# Mutating a minibinder against a DUF3830 family protein

The target is a DUF3830 family protein from Bacillaceae.

Target sequence: MKRILITFENGESFPATLKEDKAPQTCEKVWEALPLCSVVRHSRWSGRDLNFAIKSNGLPKRENQTIFTSIGEVVYWRDWPLETDSKVNEVIAMYYGAEHTRSNKGDELVNVFAQIDYTHFELLETVGERIWLNGTEKIKIEKMIENE

Starting binder: MEELLRQMEEVQRQLAALYAAGNLRPDDPELRRLYMELQRLKRAYLAESGASDEDIVQDYTFPTKNGREVFGGFRPRR

The two are predicted to dock like this:
């Protein structure tokens, strides 16, 4: 089962397992674009939501969608009506609490495509609160190849 | 439409006051309520005016410890 590692500026890292059975295109397009570096910020719309811009290897379609997330869920969002527009902005978000997913345009369906290990939830809350208070940080996402 | 704009400005003032208090948590129920209300007002404004999202100024800032973060607000262009 494919796993990713999400690492914050101060070195905190979060292993997450891809939900390949439920979100195959999202997992594939994100995986094929790794490693990724970005700038993470705290949501002002969706509560306990740490999000960052990405460019995937394509535009995955709606998969495993929800408007309600829980701690440890990693989700993919874009402006869904613009499926073929090269201007489409893509976002990954990491939730550290139960939240209703939103953008500045209202409720937003998101693809749930990965799950952070529950053993890291307390650390995730700590990092989330730090970014809420302090502002943006650099973030890196890379493949974990553990099945050798 | 002027009433919707005044209501949006009032909600934005309340959001700014909530942020300025200095102890706001990201899951604060009043924060969620105000953002949900602002979104409702924006949709009503766009529906009544025929305007698009591009006609609304979406660069609004709120303070953080390390500076100010930019995110979309809700003000029509003048």
């Amino acid at each position: 089962m494919k796993r990713i590692l999400i690492t914050f500026e101060n070195g905190e890292s979060f292993p997450a397992t891809l939900k390949e059975d439920k979100a195959p295109q999202t997992c594939e397009k994100v995986w094929e674009a790794l490693p990724l570096c970005s700038v993470v910020r705290h949501s002002r719309w969706s509560g306990r939501d740490l999000n960052f811009a990405i460019k995937s290897n394509g535009l995955p379609k709606r998969e495993n969608q929800t408007i309600f997330t829980s701690i440890g869920e990693v989700v993919y969002w874009r402006d869904w009506p613009l499926e073929t527009d090269s201007k489409v902005n893509e976002v990954i978000a990491m939730y550290y609490g139960a939240e209703h997913t939103r953008s500045n345009k209202g409720d937003e369906l998101v693809n749930v495509f990965a799950q952070i290990d529950y053993t890291h939830f307390e650390l995730l809350e700590t990092v989330g609160e730090r970014i809420w208070l302090n502002g943006t940080e650099k973030i890196k996402i890379e493949k974990m190849i553990e099945n050798e | 439409m002027e009433e919707l704009l005044r209501q949006m400005e009032e909600v934005q003032r309340q959001l700014a006051a909530l942020y300025a208090a200095g102890n706001l948590r990201p899951d604060d129920p009043e924060l969620r309520r105000l953002y949900m209300e602002l979104q409702r007002l924006k949709r009503a404004y766009l529906a009544e005016s025929g305007a698009s999202d591009e006609d609304i100024v979406q660069d609004y800032t709120f303070p953080t410890k390390n500076g100010r973060e930019v995110f979309g607000g809700f003000r029509p262009r003048r």

Every structure and binding outcome here is computed, and none is measured.

## 1. T64D + V70E

T64D + V70E is predicted to be unfavorable for binding. The mutations put an acid on each of the binder's two strands, replacing β-branched residues that generally suit a sheet. Neither the starting design nor this candidate docks convincingly, so no contact explains the loss. The start remains the running best.

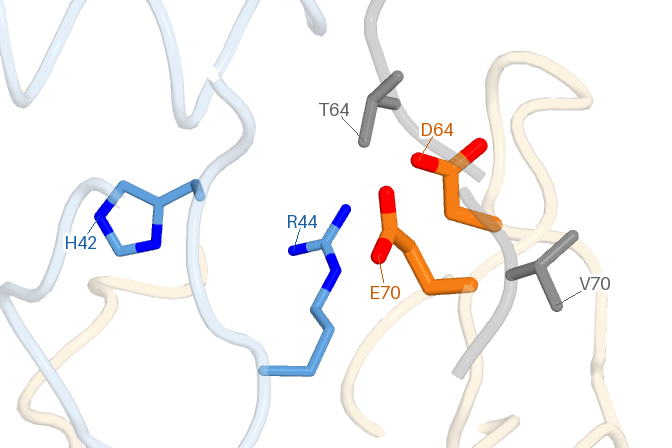
T64D + V70E near target His42 and Arg44, with the old binder laid onto the new pose, old side chains gray, new ones orange and target residues blue. Dashes in these pictures mark polar contacts in a single prediction; a bond that most other predictions lack is treated as absent in the text.

## 2. P26G + F74Y

The P26G + F74Y variant's predicted affinity for the target decreases. Glycine frees a loop that proline restrains, and tyrosine adds a hydroxyl on the second strand. Extra flexibility could be costly, but with no reliable placement for either binder, that is only a guess.

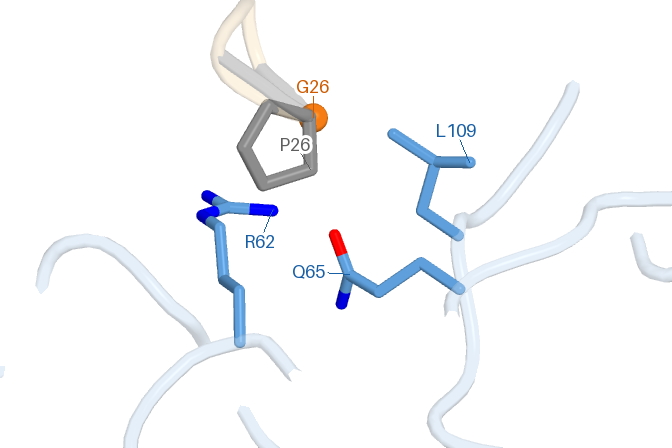
P26G near target Arg62, Gln65 and Leu109, with the old binder laid onto the new pose.

## 3. K42I

Compared with the running best, K42I produces about equivalent binding in the model. It trades a charge on the second helix for a branched hydrocarbon. The binder's position is uncertain both before and after, and the mutation is not kept.

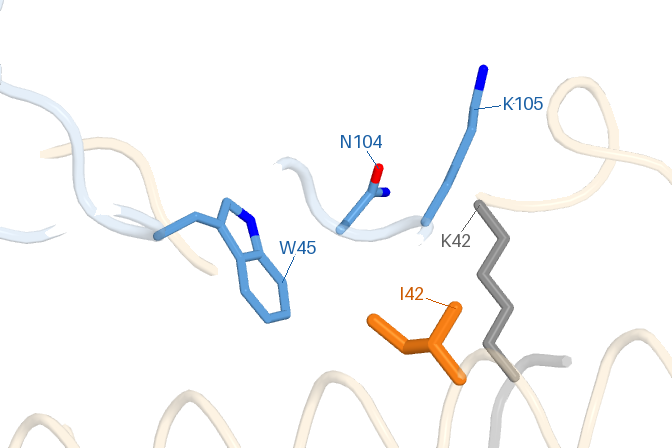
K42I with target Trp45, Asn104 and Lys105.

## 4. L31Y + T64D

There is reason to expect that L31Y + T64D weakens binding. The second helix gains an aromatic ring and the first strand an acid, still without a trustworthy complex. Both candidates carrying T64D have now lost ground, but neither tests it alone.

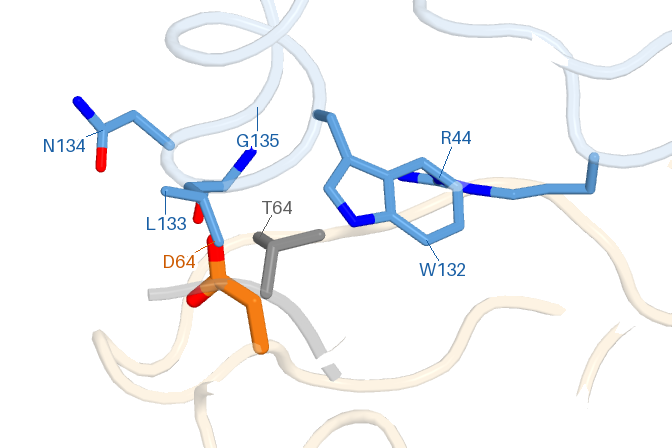
T64D with target Arg44, Trp132, Leu133, Asn134 and Gly135.

## 5. Y19D + L24I + Q58N

Y19D + L24I + Q58N is computed to be unfavorable. An aromatic on the first helix becomes a small acid, a loop leucine changes its branching, and an amide on the first strand shortens. The docking stays unresolved, leaving no contacts to interpret.

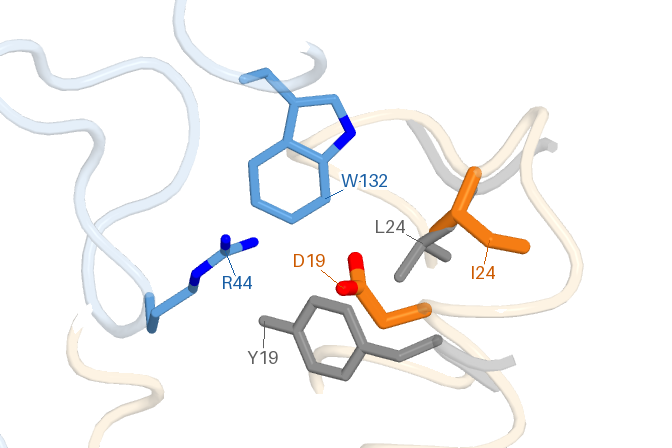
L24I and Y19D with target Arg44 and Trp132.

## 6. P26Q + R32I + K65H

With P26Q + R32I + K65H, modelled affinity falls. The binder gives up a loop proline, an arginine on the second helix and a lysine between the strands. Without a dependable pose, nothing shows which change matters.

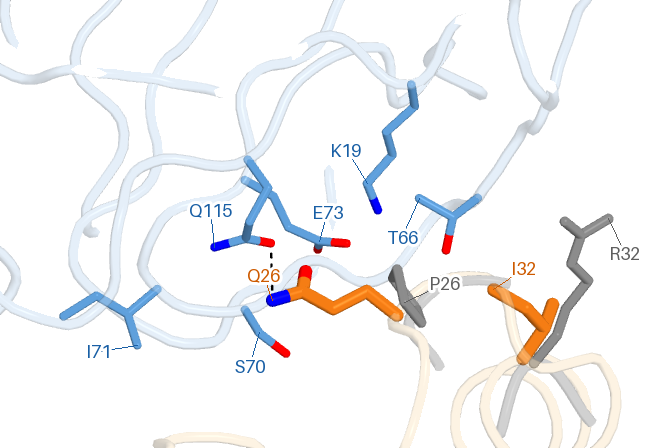
P26Q and R32I near target Lys19, Thr66, Ser70, Ile71, Glu73 and Gln115, with the old binder laid onto the new pose.

## 7. P26W + R43D + G72Y

Against the running best, P26W + R43D + G72Y gives looser predicted binding. Large rings enter a loop and the second strand, and a charge reverses on the second helix. The added aromatic surface does not settle the binder onto a site.

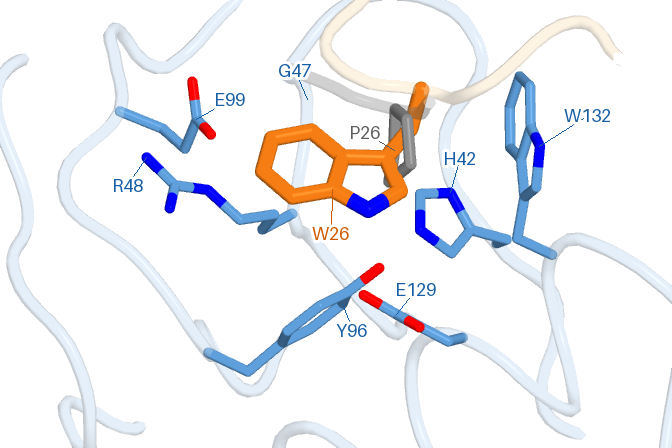
P26W with target His42, Gly47, Arg48, Tyr96, Glu99, Glu129 and Trp132.

## 8. R25N

R25N is expected to make binding weaker. This lone mutation replaces a long, positive loop residue with a short, neutral one. That suggests the arginine is useful, although neither model is firm enough to identify a partner. The starting design is still the running best.

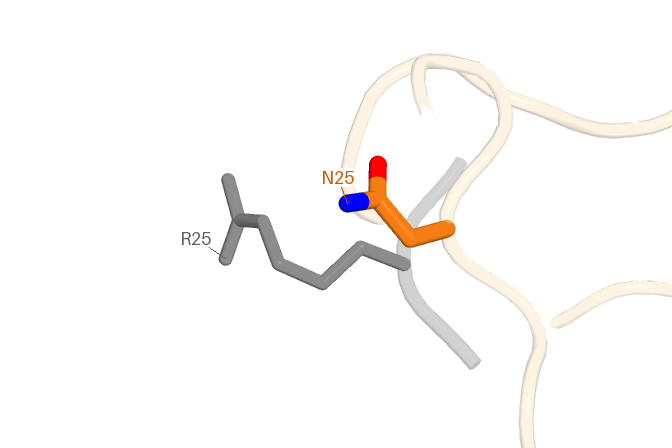
R25N, with the old binder laid onto the new pose and no target residue close enough to draw.

## 9. L24V + F71E

L24V + F71E is favorable in the prediction and becomes the running best. The binder now has a credible position on the target. Its Glu71, on the second strand, forms a salt bridge with target Arg41, which phenylalanine could not do. In the loop, Val24 makes a backbone hydrogen bond to target Trp132.

The charge pair is an attractive explanation, while the smaller valine may help the loop backbone approach. Since the mutations arrive together, neither can take sole credit.

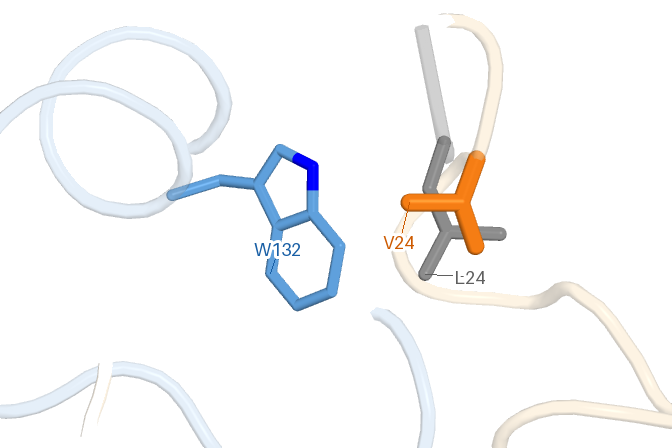
L24V with target Trp132.

## 10. Y19D + L31D

The Y19D + L31D variant's computed affinity drops sharply. In the running best, Tyr19 on the first helix hydrogen-bonds to target Arg44, and Leu31 on the second rests against target Trp132. With both turned to aspartate, the defined pose is lost. An acid might seem a good partner for Arg44, but aspartate has far less reach than tyrosine, and at position 31 it is probably a poor substitute for leucine against an indole ring.

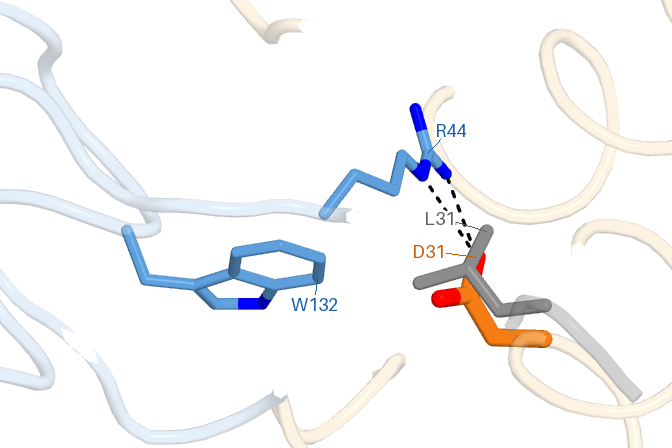
L31D with target Arg44 and Trp132.

## 11. R25D

Relative to the running best, R25D produces much looser modelled binding. The binder's Arg25 forms a salt bridge with target Glu129, and the variant no longer docks reliably. Aspartate would remove that attraction and put like charges near each other. The earlier loss with neutral asparagine suggests that the arginine itself is valuable, beyond simply avoiding repulsion.

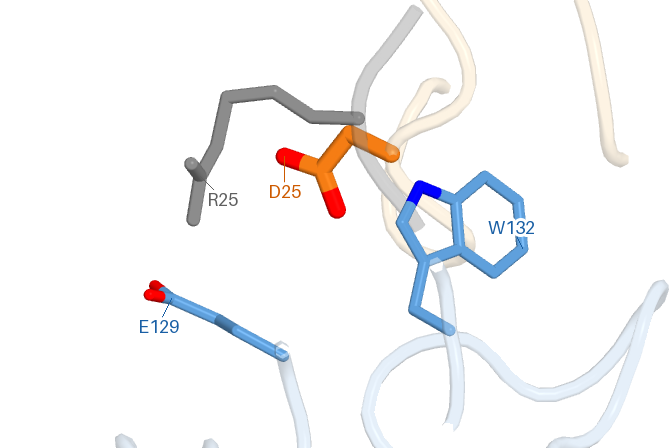
R25D near target Glu129 and Trp132, with the variant laid onto the earlier design's pose.

## 12. R25F + Q39S + V70F

We can expect R25F + Q39S + V70F to weaken binding. All three mutations alter interface residues: Arg25 pairs with target Glu129, Gln39 on the second helix lies against target Trp45 and Asn104, and Val70 on the second strand touches target Arg44. The variant has no clear placement. Phenylalanine cannot keep the salt bridge, serine may be too short and a ring at position 70 may be too bulky, but these effects cannot be separated.

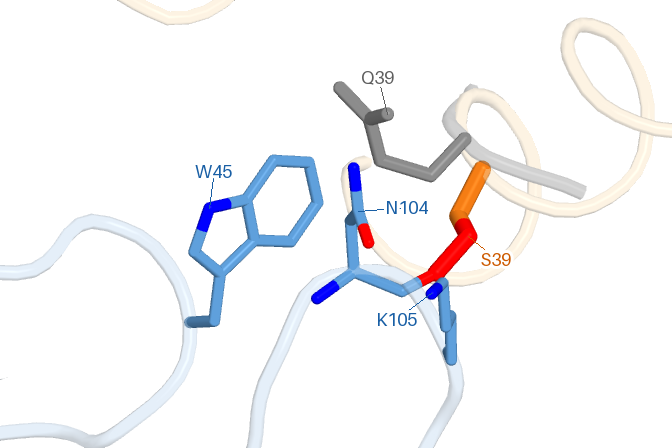
Q39S with target Trp45, Asn104 and Lys105.

## 13. K42I + Q58M + R68K

K42I + Q58M + R68K is predicted to be strongly favorable, and all three mutations are carried forward. Neither Lys42 nor Gln58 holds a consistent contact, whereas Ile42 sits against target Asn104 and Met58 reaches from the first strand to target Arg41 and Trp45.

On the second strand, Arg68 hydrogen-bonds to the backbone of target Trp132 and Asn134, but also brings its charge close to target Arg44. Lys68 gives up those bonds and that close approach while staying against Asn134.

Elsewhere, binder Tyr19 gains packing with target Arg44 and Val24 with Trp132, and Gln39 adds a hydrogen bond to the Trp45 backbone. Binder Pro26 loses touch with target His42. Broader packing and less repulsion plausibly share the gain. K42I made no apparent difference in the starting design, so any benefit from it probably depends on the other mutations.

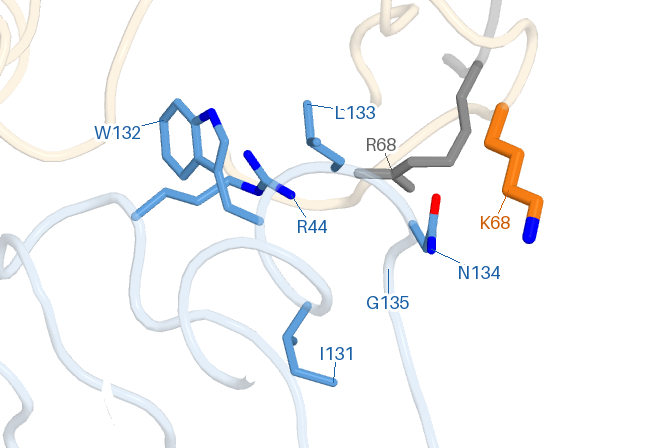
R68K with target Arg44, Ile131, Trp132, Leu133, Asn134 and Gly135.

## 14. Y19I + Q39L + I42N

Predicted affinity decreases greatly with Y19I + Q39L + I42N, and the docking becomes uncertain. Binder Tyr19 hydrogen-bonds to target Arg44 and leans on both Arg44 and Trp132. Binder Gln39 bonds to the backbone of target Trp45 and Ser103 while fitting against Asn104, Lys105 and Gly106. Hydrocarbon side chains cannot supply such hydrogen bonds. I42N makes the opposite exchange, putting a polar group where isoleucine meets target Asn104. Any of these mismatches could contribute.

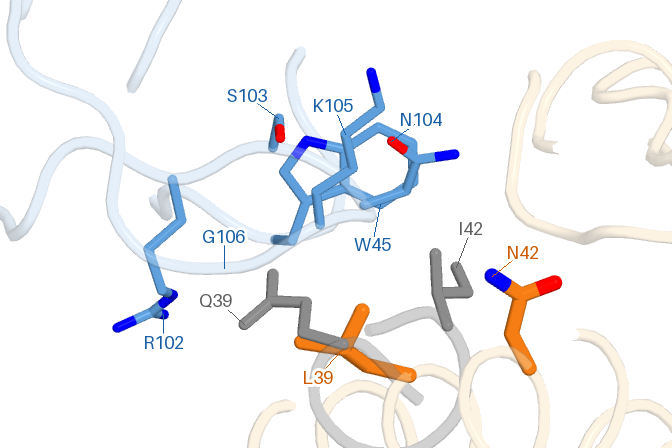
Q39L and I42N with target Trp45, Arg102, Ser103, Asn104, Lys105 and Gly106.

## 15. I42E + K65V

Compared with the running best, I42E + K65V yields far looser computed binding. Binder Ile42 contacts target Asn104, the loop residue Lys65 has no lasting partner, and the variant cannot be placed with confidence. Suspicion falls on putting an acid at a packing position. However, lysine at 42 is compatible with docking in candidate 9, so charge alone is not the explanation, and valine could also disturb the loop between the strands.

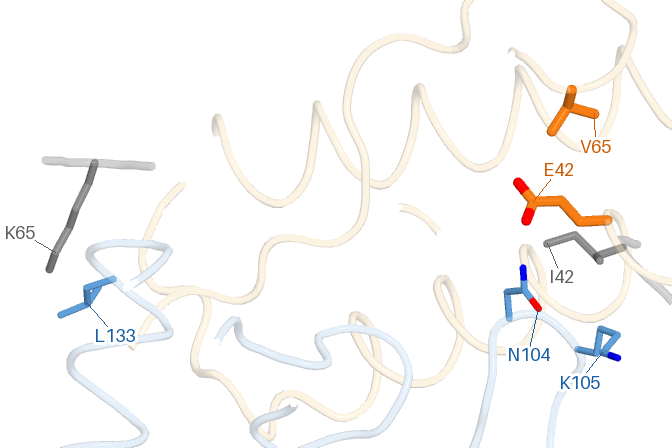
I42E + K65V near target Asn104, Lys105 and Leu133, with the variant laid onto the earlier design's pose.

## 16. Q12N

There is reason to expect that Q12N makes binding much stronger, and it is kept. Neither glutamine nor the shorter asparagine at this first-helix position makes a persistent target contact. The differences appear elsewhere: binder Thr64, Lys65 and Asn66 now close against target Leu133, while Tyr19 loses its packing with target Arg44. The effect seems indirect, perhaps a shift in how the binder sits, and the contacts do not reveal how the mutation causes it.

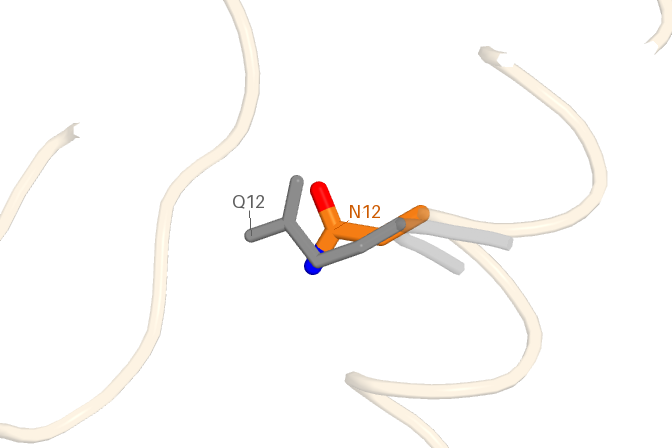
Q12N, with no target residue close enough to draw.

## The resulting design and what the target wants

The best design overall is candidate 16, which carries Q12N + L24V + K42I + Q58M + R68K + F71E. Its interface is modelled with confidence, and it is predicted to bind far better than the start.

Final binder: MEELLRQMEEVNRQLAALYAAGNVRPDDPELRRLYMELQRLIRAYLAESGASDEDIVMDYTFPTKNGKEVEGGFRPRR

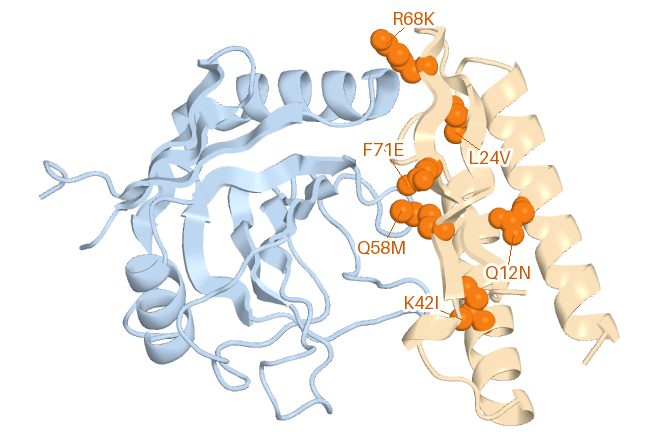
The whole final complex, with the target pale blue, the binder pale orange and side chains that differ from the start as orange spheres.

The predictions favor a binder that covers the target's Trp132 and Trp45 with nonpolar or aromatic side chains. Binder Tyr19, Val24, Pro26 and Leu31 gather around Trp132, while Tyr35, Met58 and Phe74 meet Trp45. Nearby, the favored design has a glutamine at 39 to hydrogen-bond to the target backbone and an isoleucine at 42 against Asn104. Binder residues 64 to 66 cover target Leu133, with Asn66 and Lys68 engaging Asn134. Asparagine is preferred to glutamine at 12, despite having no steady contact.

Around this packing, the models favor complementary charges: binder Arg25 with target Glu129, and binder Glu71, Asp27 and Asp53 with target Arg41, Arg48 and Lys105, respectively. Of these, only Arg25 is tested by single mutations, and the predictions argue clearly against replacing it. On the less direct evidence of combined mutations, they also discourage small acids at 19 and 31, shortening or removing the amide at 39, asparagine or glutamate at 42, and crowding target Arg44 with positive charge.